Minibinder variants against a Flavobacteriaceae four-helix bundle protein

The target is a four-helix bundle protein from Flavobacteriaceae, and the sequence used here may be a single domain of it. Its binding site is a helical surface with hydrophobic side chains flanked by charged ones.

Target sequence: MNYFSGHGAGRRSAFYFKAQEIRQLSRRISEYLIPDLSGLSENGSENKYIYYTGDIIRHTESLLSNISKAEDESIEESKMKYVSSVNSLTDRLYKNCENLEKVNSNGRDFLRILRHELNKFRKLHRVWKLSL

Starting binder, 70 residues: HFDKLIKTYKKKFKKADKKGRKALVKEAKKELKKIVDPDQLDLSIAMFILDNSKEYDPEVNFEMFNQLIS

On the target, Leu25, Ile29, Tyr32, Phe110 and Ile113 form the hydrophobic part of the site, with Gln24, Arg28, Asn106, Asp109, Glu117 and Lys120 around them. The binder meets this surface with its third and fourth helices. All structures and binding effects here are computed, with no experimental measurements behind them. Each variant is made from, and compared with, the parent sequence, meaning the best design up to that point.

1. Leu43→Asn/Asp51→His is predicted to bind much worse. In the parent sequence, both positions lie on helix 3, where Leu43 rests against target Leu25 and Glu117 and Asp51 forms a salt bridge with target Arg28. The model cannot place the variant reliably. Losing a nonpolar contact and a charge pair could each contribute, but their effects are not separated here.

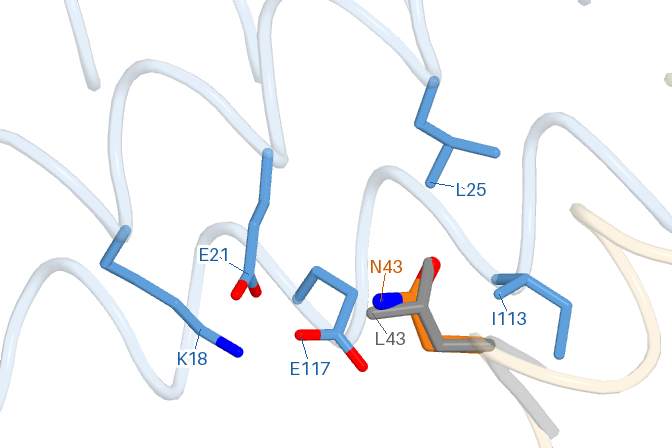
Leu43→Asn is shown with the old side chain in gray, the new one in orange, and target Lys18, Glu21, Leu25, Ile113 and Glu117 in blue. Here and below, any dashes link polar atoms that lie close in one sampled model; the discussion ignores those that don't recur across predictions.

2. His1→Asp is predicted to weaken binding. His1 sits in a loop at the binder's N-terminus and has no consistent contact with the target, and the variant's bound position is uncertain. The contacts do not explain this result.

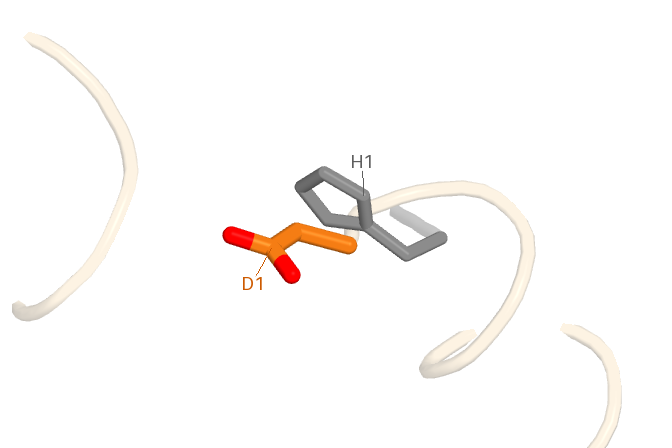
His1→Asp is shown with the variant overlaid on the earlier design's pose and no target residue near enough to draw.

3. Asn66→Tyr leaves predicted binding about the same. Both side chains at this helix 4 position only graze target Asp109, so the ring appears to find little new surface. Elsewhere, binder Phe62 loses contact with target Asn106. The edit is not kept.

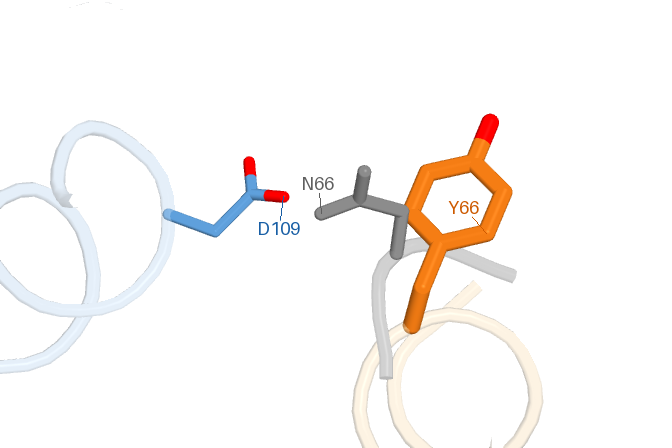
Asn66→Tyr is shown beside target Asp109.

4. Phe65→Ala is less likely to bind, by the model. Phe65 reaches from helix 4 to target Asp109, Phe110 and Ile113. No dependable complex emerges for the variant, but a methyl group probably leaves bare much of the hydrophobic surface that the ring covers.

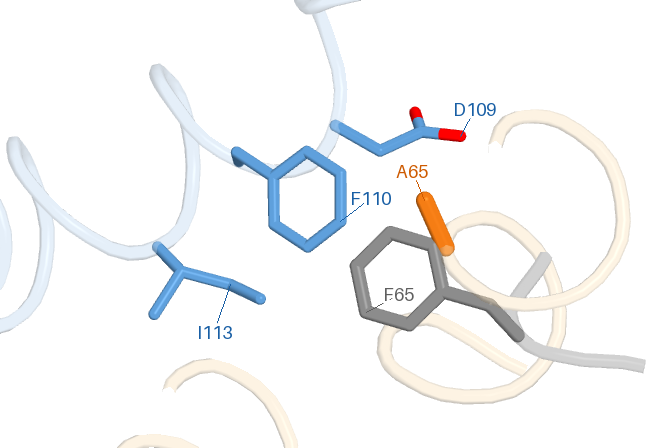
Phe65→Ala is shown with target Asp109, Phe110 and Ile113.

5. Asp39→Tyr/Asp42→Leu is predicted to diminish binding sharply. On helix 3 of the parent sequence, Asp39 has a backbone hydrogen bond with target Lys120, and Asp42 brushes target Ile113. The variant's contacts are unresolved. Removing two negative charges near a target lysine may be unfavorable, though neither edit can be singled out.

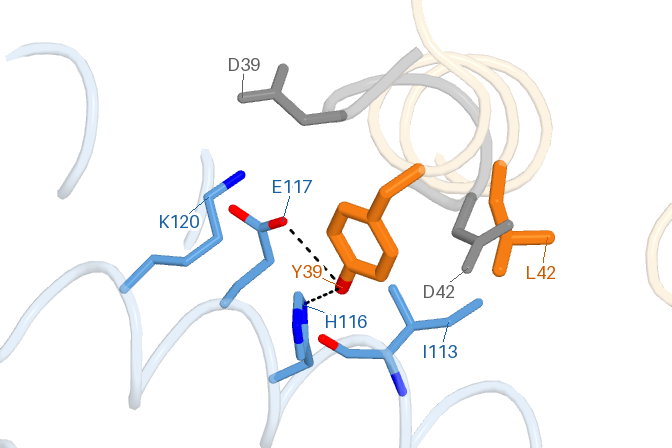
Asp39→Tyr/Asp42→Leu is shown with target Ile113, His116, Glu117 and Lys120.

6. Leu43→Arg is predicted to bind worse. Leucine lies against target Leu25 and Glu117, and although arginine could in principle pair with the glutamate, the model settles on no clear arrangement. The position seems to favor nonpolar packing over a complementary charge.

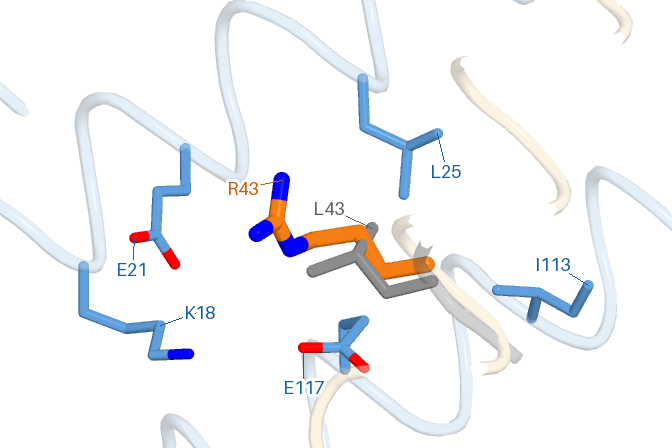
Leu43→Arg is shown among target Lys18, Glu21, Leu25, Ile113 and Glu117.

7. Met47→Val/Phe65→Asp is far less likely to bind, by the model. Met47 on helix 3 spans target Gln24, Leu25 and Arg28, while Phe65 covers target Asp109, Phe110 and Ile113. The variant has no trustworthy placement. Valine is shorter and less suited to a helix, and aspartate would put a negative charge near target Asp109, so either edit could be costly.

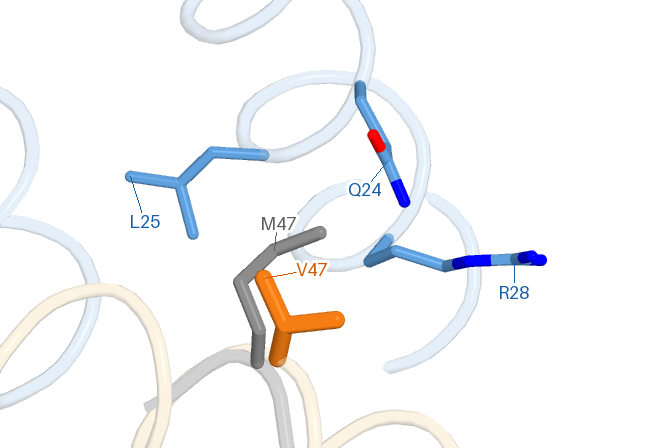
Met47→Val is shown with target Gln24, Leu25 and Arg28.

8. Asp42→Trp/Met47→His is predicted to weaken binding greatly. Asp42 only skims target Ile113, whereas Met47 lies along target Gln24, Leu25 and Arg28. Where the new side chains would sit is unclear. Tryptophan may crowd the edge of the interface, or the polar histidine ring may be a poor substitute for flexible methionine.

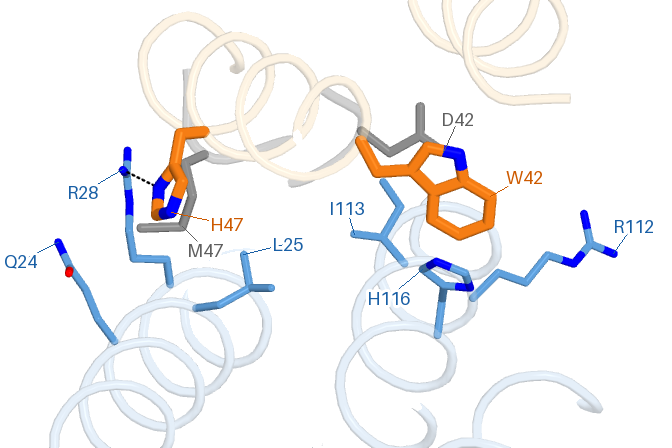
Asp42→Trp/Met47→His is shown with target Gln24, Leu25, Arg28, Arg112, Ile113 and His116.

9. With Asp42→Ala/Asp51→Ala, the design is predicted to bind much worse. The parent sequence has a marginal contact from Asp42 to target Ile113 and a salt bridge from Asp51 to target Arg28, and the variant cannot be positioned with confidence. Loss of the bridge is a plausible cause, but a role for Asp42 cannot be excluded.

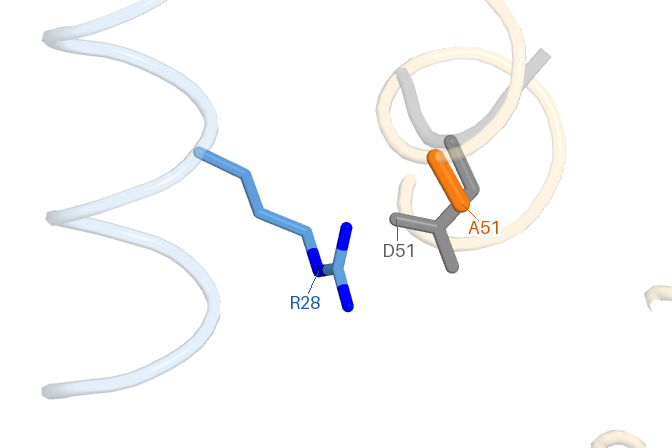
Asp51→Ala is shown opposite target Arg28.

10. Leu43→Tyr/Met47→Ala is predicted to diminish binding substantially. Leu43 and Met47 occupy successive turns of helix 3 and share target Leu25, with Leu43 also reaching target Glu117 and Met47 reaching target Gln24 and Arg28. The modelled complex is unreliable for this variant. Extra bulk at one position, a gap at the other, or both may spoil the fit.

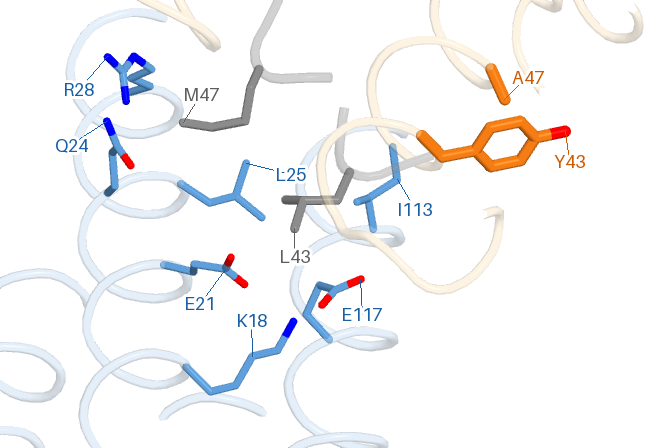
Leu43→Tyr/Met47→Ala is overlaid on the earlier design's pose, near target residues including Gln24, Leu25, Arg28 and Glu117.

11. Ile49→Phe is predicted to strengthen binding greatly. This helix 3 position contacts target Phe110 both before and after the edit, and the larger aromatic side chain may fit that ring more closely. Binder Asp39 also gains a salt bridge with target Lys120, which suggests a small adjustment along the helix. This variant becomes the parent sequence.

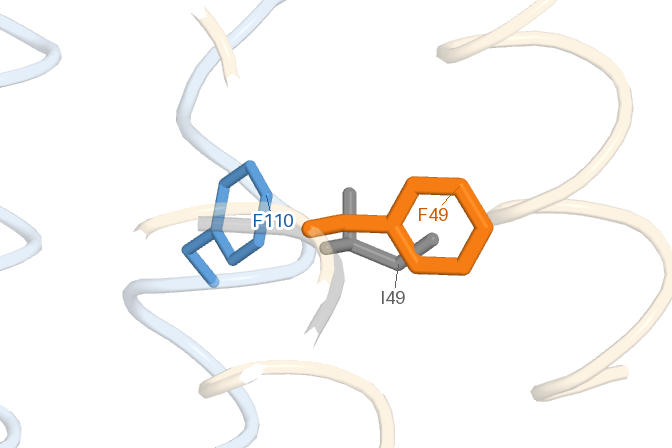
Ile49→Phe is shown next to target Phe110.

12. Leu50→Trp makes the design much less likely to bind, by the model. From helix 3, Leu50 nestles among target Arg28, Ile29, Tyr32 and Phe110, while the variant finds no well-defined position. Tryptophan is probably too large for such an enclosed spot, despite being hydrophobic.

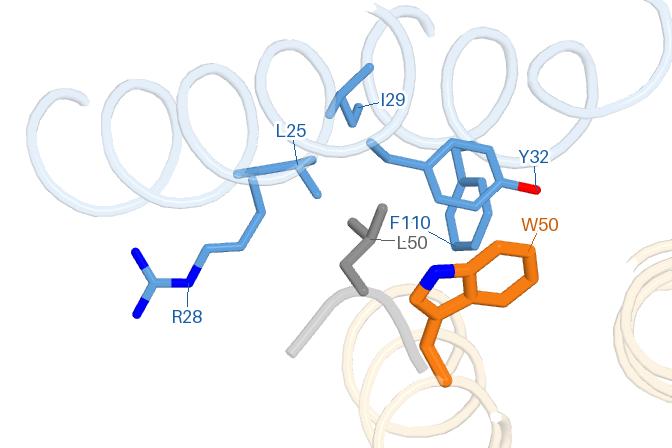
Leu50→Trp is overlaid on the earlier design's pose with target Leu25, Arg28, Ile29, Tyr32 and Phe110.

13. Phe62→Met/Asn66→Lys is predicted to boost binding. On helix 4, Phe62 contacts target Asn106 in the parent sequence, and Met62 keeps that contact while also reaching target Phe110. Asn66 grazes target Asp109, and Lys66 lightly touches both target Asn106 and Asp109. Methionine's flexibility or lysine's charge near the aspartate could help, but the two are not tested apart. Both edits join Phe49 in the parent sequence.

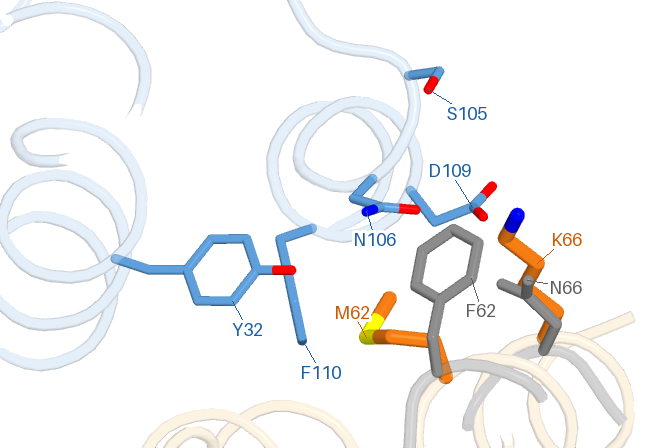
Phe62→Met/Asn66→Lys is shown with target Tyr32, Ser105, Asn106, Asp109 and Phe110.

14. Ser53→Ile is predicted to bind far worse. Ser53, in the loop after helix 3, sits against target Tyr32, whereas isoleucine makes no lasting contact with the target. A bulkier, branched residue may disturb the loop shape that brings this position to the tyrosine.

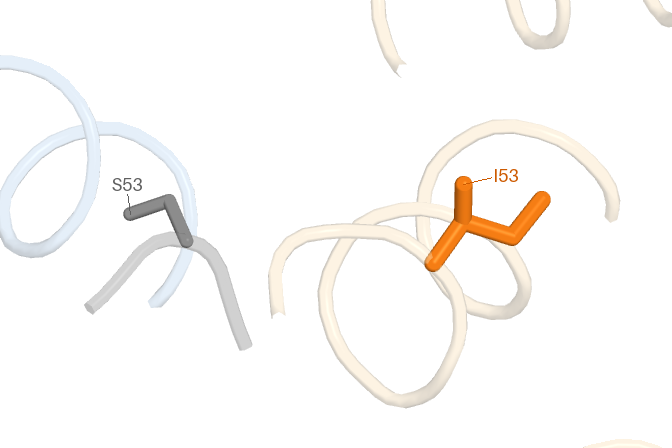
Ser53→Ile is shown with the old binder overlaid on the new pose and no target residue close enough to draw.

15. Tyr56→Gly is predicted to bind better. Neither residue at this loop position consistently touches the target, and binder Met62 loses its contact with target Phe110, so the contacts do not account for the gain. Glycine might let the loop adopt a more favorable shape. The edit is carried into the parent sequence.

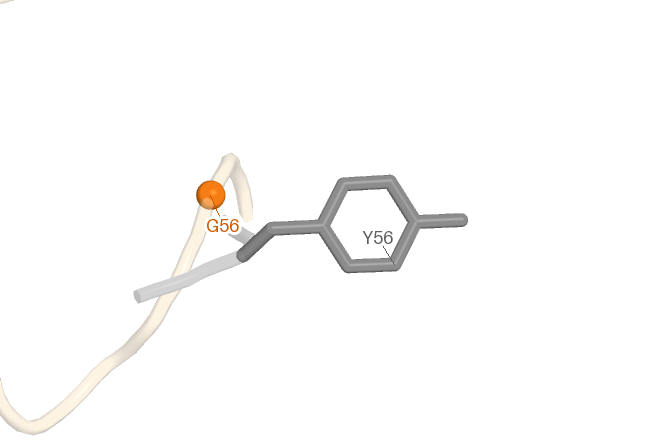
Tyr56→Gly is shown with no target residue within drawing range.

16. Leu43→Met is predicted to bind about as well as the parent sequence. Methionine retains leucine's contacts with target Leu25 and Glu117 and adds target Glu21. A nonpolar side chain of similar size appears sufficient here, and the added reach brings no evident benefit. Leu43 is retained.

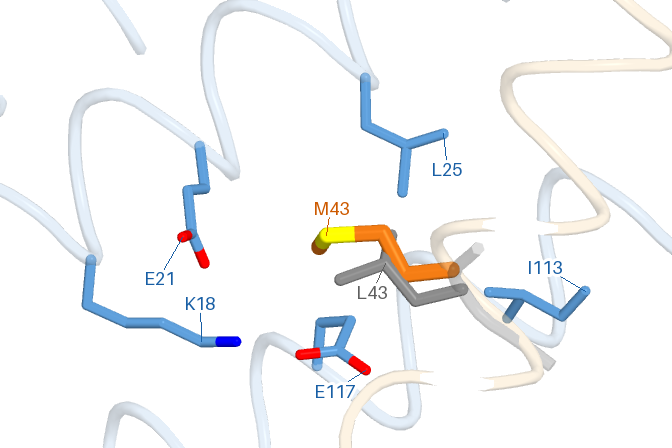
Leu43→Met is shown with target Lys18, Glu21, Leu25, Ile113 and Glu117.

The best design overall is variant 15, which carries Ile49→Phe/Tyr56→Gly/Phe62→Met/Asn66→Lys. It is predicted to bind much better than the starting binder, and its interface is modelled with confidence.

Final sequence: HFDKLIKTYKKKFKKADKKGRKALVKEAKKELKKIVDPDQLDLSIAMFFLDNSKEGDPEVNMEMFKQLIS

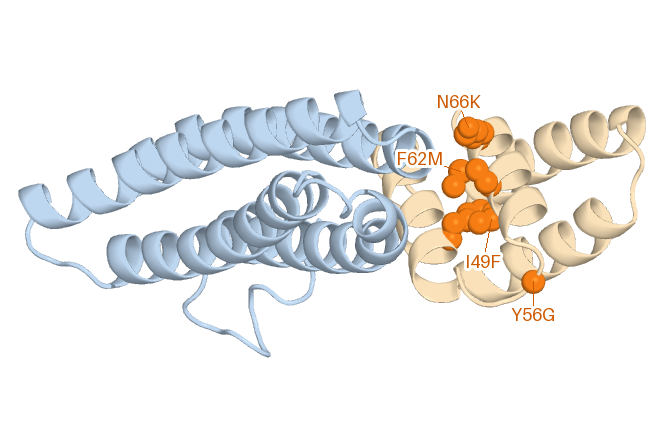
The final complex is shown with the target in pale blue, the binder in pale orange, and side chains that differ from the start as orange spheres.

Against this target, the predictions favor a closely fitted hydrophobic face on binder helix 3. That face has leucine or methionine at position 43 against target Leu25, a small Ala46 against target Phe110 and Ile113, Met47 along target Gln24, Leu25 and Arg28, and Leu50 among target Ile29, Tyr32 and Phe110. Phenylalanine at position 49, facing target Phe110, gives the largest predicted gain. Helix 4 extends the surface with aromatic Phe65 and aliphatic Ile69 near target Ile113, and Met62 and Lys66 are favored as a pair.

Around this core, the favored design keeps acidic Asp51 opposite target Arg28 and hydrogen bonds from Asp39 and Gln40 to target Lys120. In the binder's loop, the predictions prefer a small serine at position 53, beside target Tyr32, and glycine at position 56.

The predictions argue against arginine at binder position 43, tryptophan at 50, isoleucine at 53, alanine at 65 and, for no evident reason, aspartate at 1. Variants that replace binder Asp39, Asp42, Met47 or Asp51 are all predicted to bind much worse, but each carries two edits, so the importance of any one of these residues remains uncertain.